The target is a DUF5655 domain-containing protein from Nitrososphaerota: MNRSYDDFMKEANPKVQPLMDSLRKFCFSLGSNVIEDVRMHRVVFCKSFAFRWFVDVEPQNDSVLLKIQKNRKETQTVQLGLDQDLDKTQALIREAYSSIH

The starting nanobody, numbered sequentially rather than by an antibody scheme: EVQLQASGGGFVQPGGSLRLSCAASGAITSNYVMGWFRQAPGKEREFVSAIISGRRDKHYYADSVKGRFTISRDNSKNTVYLQMNSLRAEDTATYYCAWLDRDSDDPGFQYWGQGTQVTVSS

Here is the predicted structure of the unmutated complex.
């Protein structure tokens, strides 16, 4: 089922919504070729012309779990708390986005 | 395990049309992405088109094929089609279909077909 992001977030803990929204806004800011795919338990962001996701964003009860692309076969996992500074995480996401040609 | 069978390739003149099919079988689910990629000799494999299955399918195309290629699927089957119109010499390649289980944690397509050859030549 292809839910909207808003419908997906209705089933998540409201505490994580500001962080989820911030990450989503950041991912779309990377380029006009960013595609959002709302899956069962997570939202993935994909670079359209390679059709390969660069970050997987899963809301948890009081945190957000990210899987960020390192190379074609490997991801790195980052767990973000609600008030955690995002600069390092955003840099990792930007690197993943830029590495997909 | 998922098996993919791509078919429908062939030899065609510039400006012609071909229709590719990709049938998925095995341990398939209804929550998937099916994609078409192509690879010409000496080049890297490149994305062509994808369809995300759902109540309303979502369709994606590489810029080089927009307006010429149309991806579709049979709602009662795990089969996707690629209608290729206004074919050009640069479309010559082996076309591969691929399957992505949207419930999987894998970052990309998990299963790939053997490919079908498309040759566009005057």
């Amino acid at each position: 089922m292809n839910r909207s992001y808003d419908d997906f977030m209705k089933e998540a803990n409201p505490k994580v919504q500001p962080l989820m929204d911030s990450l989503r806004k950041f991912c779309f800011s990377l380029g006009s070729n960013v595609i959002e795919d709302v899956r069962m338990h997570r939202v993935v962001f994909c670079k359209s012309f390679a059709f390969r996701w660069f970050v997987d964003v899963e809301p948890q009860n009081d945190s957000v779990l990210l899987k960020i692309q390192k190379n074609r076969k490997e991801t790195q996992t980052v767990q973000l708390g609600l008030d955690q500074d995002l600069d390092k995480t955003q840099a990792l996401i930007r690197e993943a986005y830029s590495s997909i040609h | 395990e998922v098996q993919l069978q791509a078919s429908g390739g062939g030899f065609v003149q510039p400006g012609g049309s071909l229709r590719l099919s990709c049938a998925a079988s095995g341990a398939i689910t209804s929550n998937y992405v099916m994609g078409w990629f192509r690879q010409a000799p000496g080049k890297e494999r490149e994305f062509v088109s994808a369809i995300i299955s759902g109540r309303r399918d979502k369709h994606y195309y590489a810029d080089s094929v927009k307006g010429r290629f149309t991806i579709s699927r049979d709602n009662s089957k795990n089969t996707v089609y690629l209608q290729m119109n206004s074919l050009r010499a640069e479309d010559t390649a082996t076309y591969y279909c691929a399957w992505l289980d949207r419930d999987s944690d894998d970052p990309g397509f998990q299963y790939w077909g053997q490919g079908t050859q498309v040759t566009v030549s005057s």

All structures and binding effects here are computed predictions, not experimental measurements.

### Variant 1: D105Q

In this model, D105Q leaves binding about the same. In CDR3, Asp105 forms a salt bridge with target Lys67 but sits near the like-charged target Asp56. Gln hydrogen-bonds to Lys67 instead, so giving up both attraction and repulsion may even out. The starting design remains the parent.

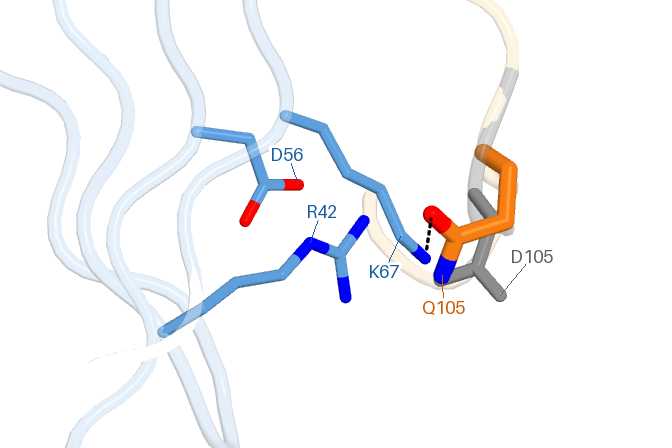
D105Q near target Arg42, Asp56 and Lys67, with the old side chain gray, the new one orange and target residues blue. In every panel, a dashed line is a polar contact in that particular model; the discussion ignores those that don't recur across predictions.

### Variant 2: A50S

The predicted effect of A50S is neutral. The binder's CDR2 Ala50 packs against target Phe51, whereas Ser hydrogen-bonds to the backbone of target Phe49. Nearby packing rearranges without net benefit, and the parent stays.

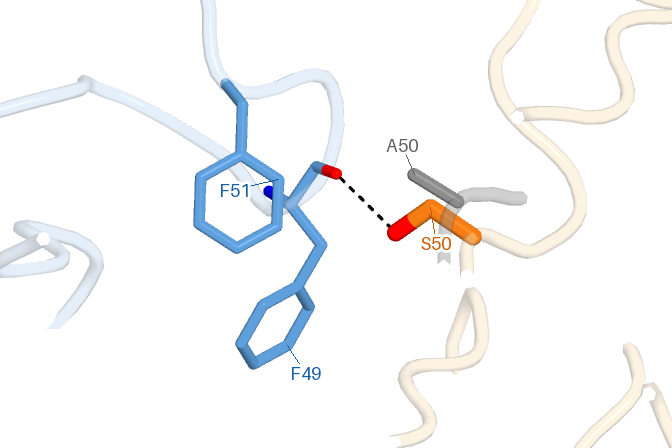
A50S with target Phe49 and Phe51.

### Variant 3: S53V and F109I

With S53V and F109I, the variant looks no better or worse than the parent in the model. CDR2 Ser53 only grazes target Asn2, and Val makes no lasting contact. In CDR3, Ile109 packs on target Phe51 as Phe did, suggesting an aromatic ring is optional, though the pose shifts. Neither edit is kept.

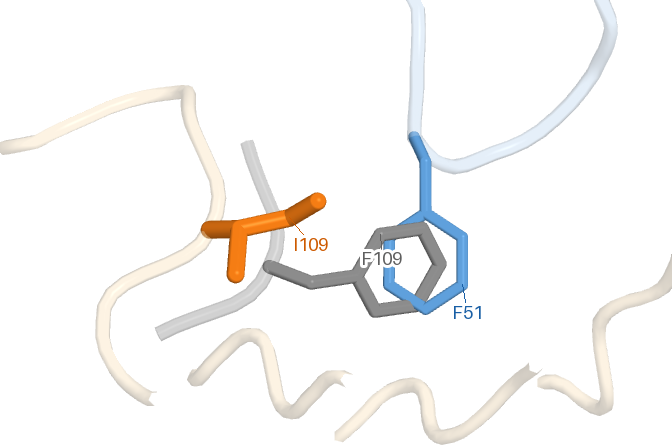
F109I with target Phe51.

### Variant 4: R102Q

Predicted affinity for R102Q stays about level. CDR3 Arg102 pairs with target Asp37 and hydrogen-bonds to target Asn2 and the Val38 backbone, but lies against the positive target Arg39. Gln hydrogen-bonds to Asp37 and still packs on Arg39. Reduced repulsion and new contacts elsewhere may offset the losses. The parent stays.

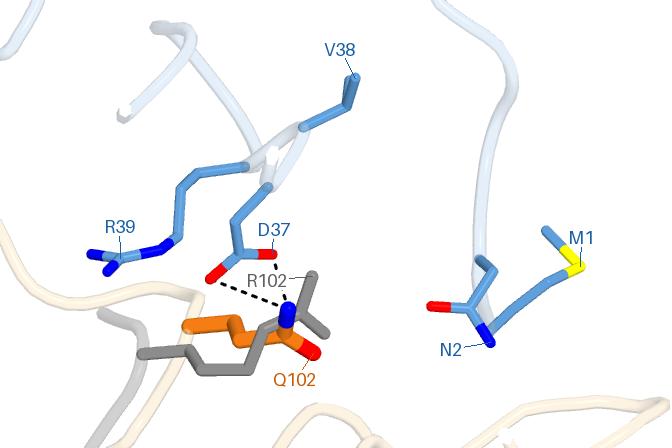
R102Q with target Asn2, Asp37, Val38 and Arg39.

### Variant 5: G54R

G54R makes the modelled binder less sticky and is dropped. CDR2 Gly54 hardly reaches target Asn2. Arg packs against it, but binder Arg56 loses its backbone hydrogen bond to Asn2, and binder Asp105 loses its salt bridge. The bulky side chain may disturb how the loop sits.

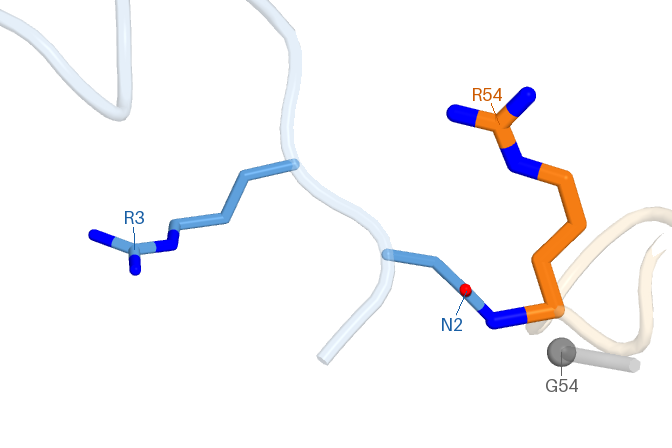
G54R with target Asn2 and Arg3.

### Variant 6: D105E

The D105E variant is expected to bind about as strongly as the parent. Glu keeps the salt bridge to target Lys67 and avoids the close approach to target Asp56. That tidier arrangement brings no clear gain, so Asp stays.

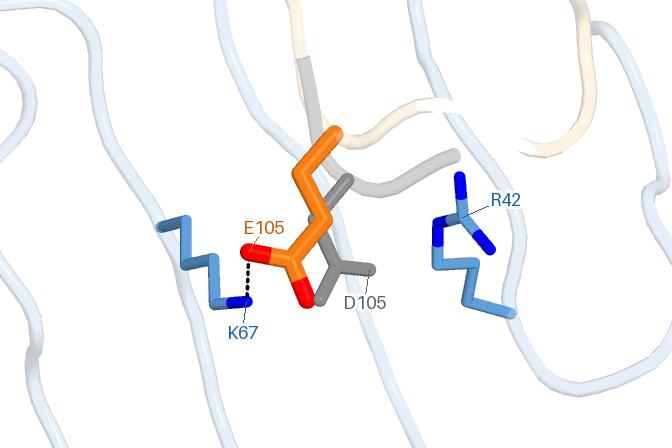
D105E with target Arg42 and Lys67.

### Variant 7: I52V

In the model, I52V appears to make little difference to binding. Ile and Val at this CDR2 position both pack on target Phe51, so the extra carbon seems dispensable. The parent is unchanged.

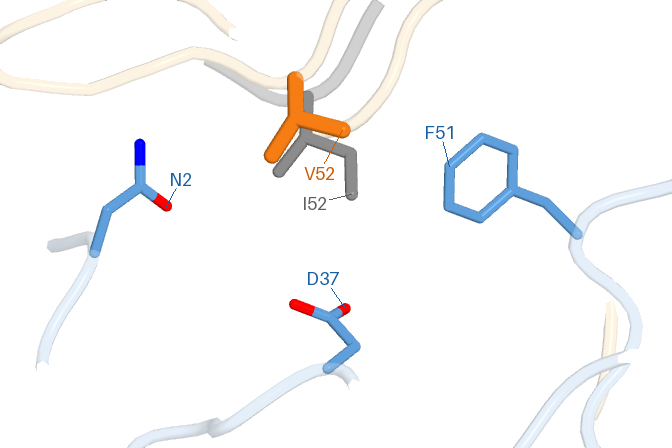
I52V with target Asn2, Asp37 and Phe51.

### Variant 8: V33T

The computed effect of V33T is negligible. Thr has much the same shape as CDR1 Val33 and also packs on target Phe51. Its hydroxyl seems tolerated but gains nothing, and the edit is not kept.

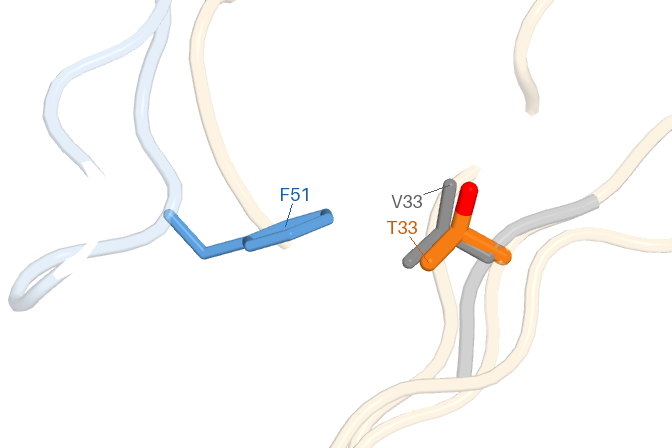
V33T with target Phe51.

### Variant 9: G108N

The G108N variant is predicted to be a better binder than the parent. CDR3 Gly108 only brushes target Arg52 and Trp53. Asn both packs on Trp53 and hydrogen-bonds to it, plausibly anchoring the loop to that strand. Contacts elsewhere also change, including loss of the binder's Asp105 salt bridge. This becomes the parent.

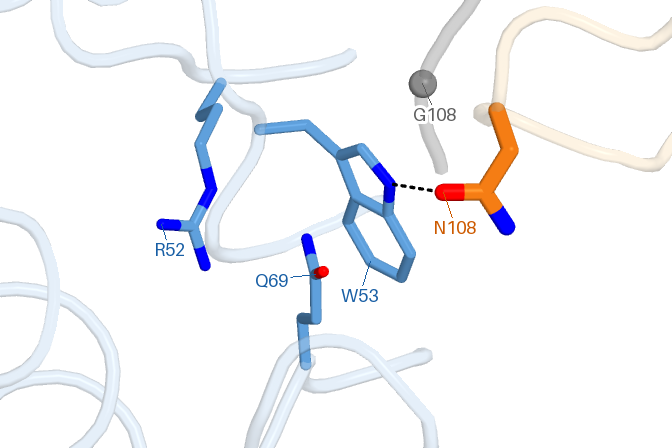
G108N with target Arg52, Trp53 and Gln69.

### Variant 10: P107D

Predicted affinity goes up with P107D. CDR3 Pro107 packs on target Trp53. Asp keeps that contact, adds packing on target Val44 and Asp56, and forms salt bridges with target Arg39 and Arg42. Pairing with the arginines likely outweighs the nearby negative charge of Asp56. The new parent carries G108N and P107D.

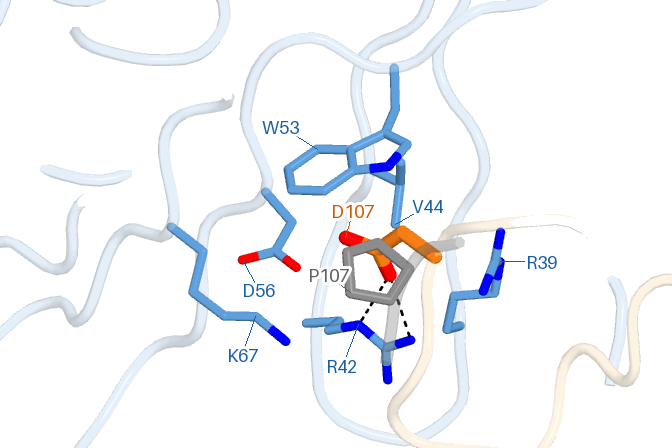
P107D with target Arg39, Arg42, Val44, Trp53 and Asp56.

### Variant 11: D106Y and N108V

Together, D106Y and N108V weaken modelled binding. In CDR3, Tyr106 makes backbone hydrogen bonds to target Arg39 and Arg42, which Asp scarcely contacted. Val108, however, cannot make Asn's hydrogen bond and nearly leaves target Trp53. That loss is a plausible cause, but the edits are not separated. Both are dropped.

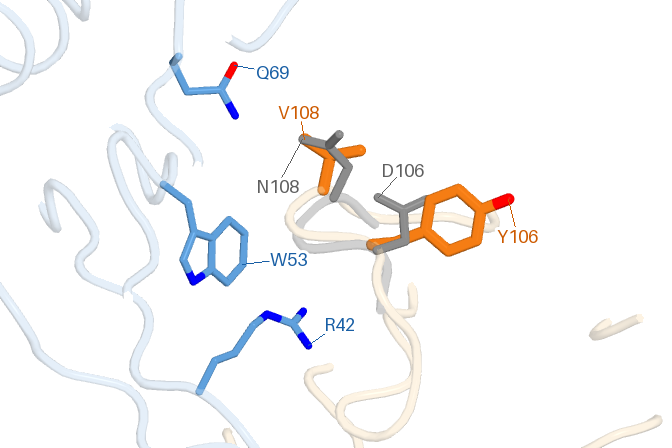
D106Y and N108V with target Arg42, Trp53 and Gln69.

### Variant 12: R56G

The R56G variant is expected to bind much like the parent. By now, the binder's CDR2 Arg56 has only glancing contact with target Asn2, as does Gly, so the side chain seems to contribute little. The parent stays.

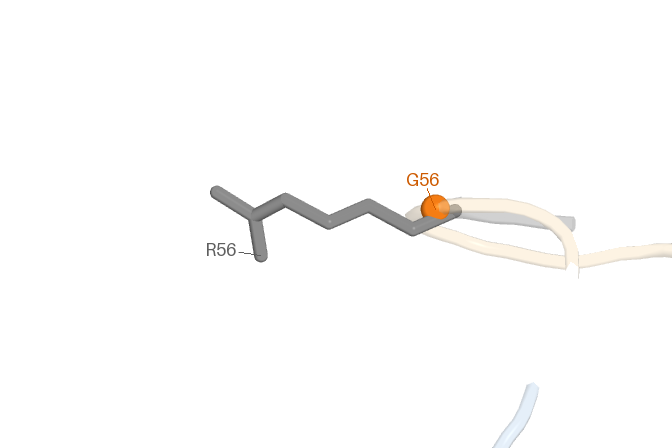
R56G, with no target residue near enough to draw.

### Variant 13: S53T and F109N

In this model, S53T with F109N leaves the binder far worse. In the parent, binder Ser53 makes a backbone hydrogen bond to target Asn2, and binder Phe109 packs on target Phe51. The variant has no reliable pose, so its contacts cannot be read. Putting polar Asn at a hydrophobic contact is a reasonable suspect, but neither edit is tested alone, and neither is kept.

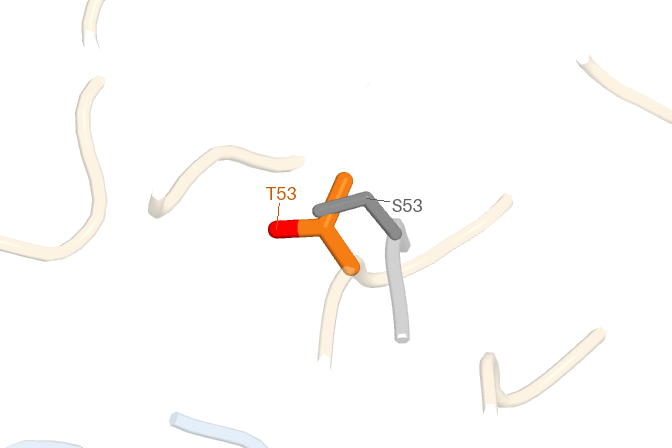
S53T, with no target residue near enough to draw.

### Variant 14: N108E

The predicted effect of N108E is unfavorable. Glu still packs on target Trp53 but loses the hydrogen bond, and binder Ile52 comes off target Phe51. Unlike Asn, a carboxylate cannot donate a hydrogen bond, which may be what this position needs. Asn stays.

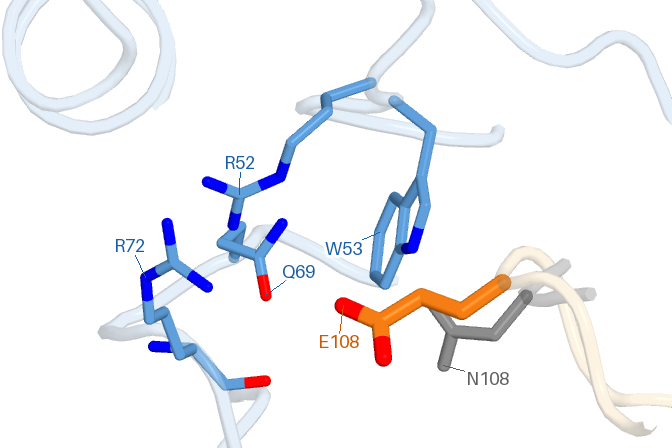
N108E with target Arg52, Trp53, Gln69 and Arg72.

### Variant 15: D107P and Q110R

With D107P and Q110R, the modelled variant looks like a worse binder than the parent. Restoring Pro removes the salt bridges to target Arg39 and Arg42, leaving packing on target Trp53. CDR3 position 110 makes no stable contact as Gln or Arg. Given variant 10, losing Asp107 is the likelier cause. Both edits are dropped.

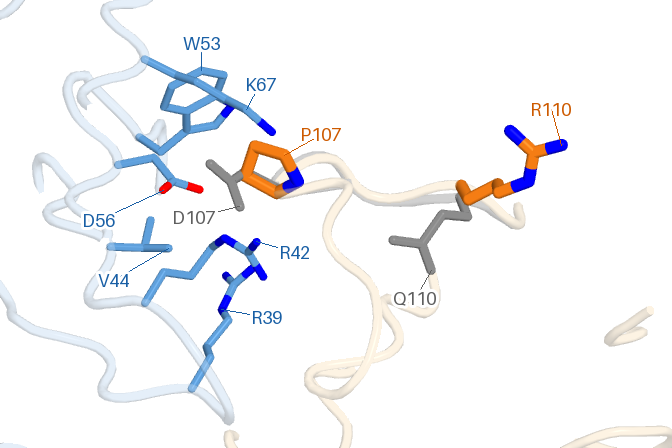
D107P and Q110R with target Arg39, Arg42 and Trp53.

### Variant 16: V33I and R56G

Predicted affinity rises with V33I and R56G. Binder Val33 packs on target Phe51, while the longer Ile also reaches target Trp53. Gly56 remains peripheral. CDR3 gains contacts with target Arg39, Met40 and Arg42, though binder Ile52 and Asp107 lose some packing. Since R56G alone was neutral on this parent, Ile33 probably drives the gain. Both edits enter the new parent.

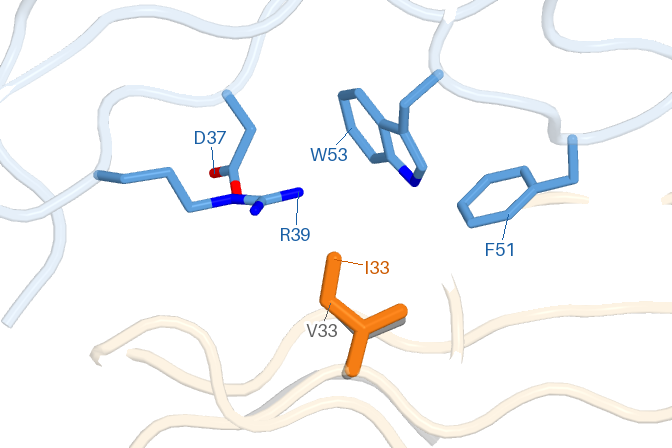
V33I with target Asp37, Arg39, Phe51 and Trp53.

### Variant 17: D103K

D103K makes the binder less sticky in the model. Asp and Lys at this CDR3 position both pack on target Met40, so contacts do not explain the drop. Positive charge may be unwelcome near target Arg39 and Arg42. Asp stays.

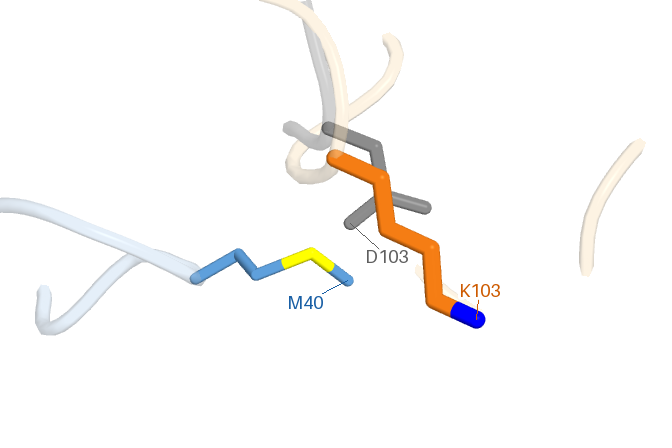
D103K with target Met40.

### Variant 18: S53V and D103K

The variant with S53V and D103K is expected to bind less strongly. Val53 loses the binder's faint contact with target Asn2, and Lys103 again packs on target Met40. The result resembles D103K alone, so S53V offers no evident rescue. Neither edit is kept.

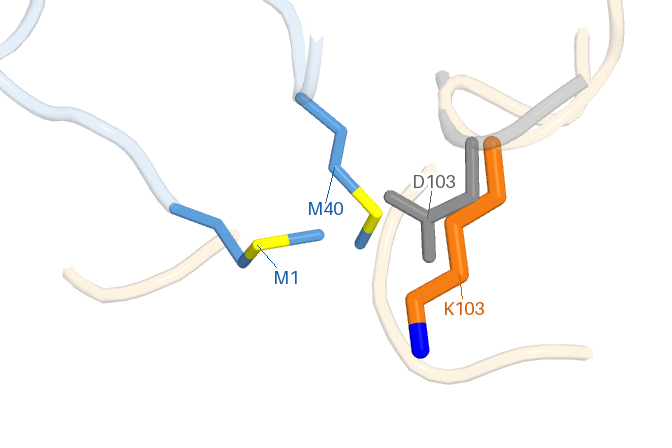
D103K with target Met1 and Met40.

### The best design

Variant 16 is the best overall, carrying V33I, R56G, P107D and G108N. It is predicted to bind far better than the start, with a confidently modelled interface.

Its sequence is: EVQLQASGGGFVQPGGSLRLSCAASGAITSNYIMGWFRQAPGKEREFVSAIISGRGDKHYYADSVKGRFTISRDNSKNTVYLQMNSLRAEDTATYYCAWLDRDSDDDNFQYWGQGTQVTVSS

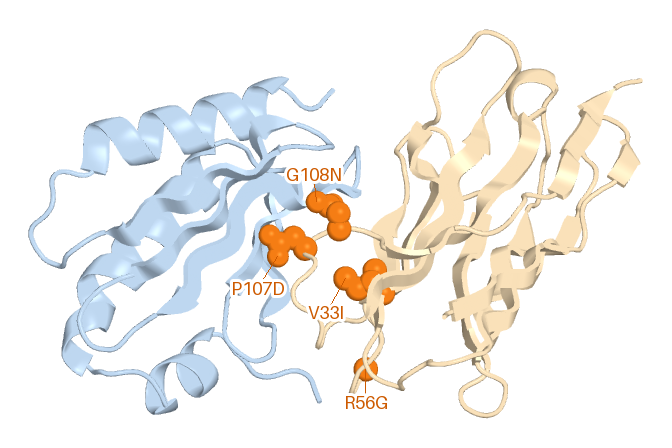
The final complex, with the target pale blue, the binder pale orange and side chains that differ from the start as orange spheres.

### What this target wants

The predictions favor hydrophobic cover for target Phe51, supplied by binder Ile33, Phe47, Ala50, Tyr60 and Phe109. Ile is the best residue tried at 33, apparently because it also reaches target Trp53.

In CDR3, they favor Asn108, a small amide that packs on target Trp53 and hydrogen-bonds to its backbone. They also favor a carboxylate at 107, which in the final model pairs with target Arg42 and hydrogen-bonds to target Gln69. Binder residues 104 to 107 add backbone hydrogen bonds around target Arg39 and Arg42. Binder Arg102 pairs with target Asp37, though Gln was tolerated there, as were Gln and Glu at 105.

The predictions argue against Arg at binder position 54, Lys at 103, Pro at 107 and Glu at 108. Val108 and Asn109 also look risky, although each was tried only alongside another edit.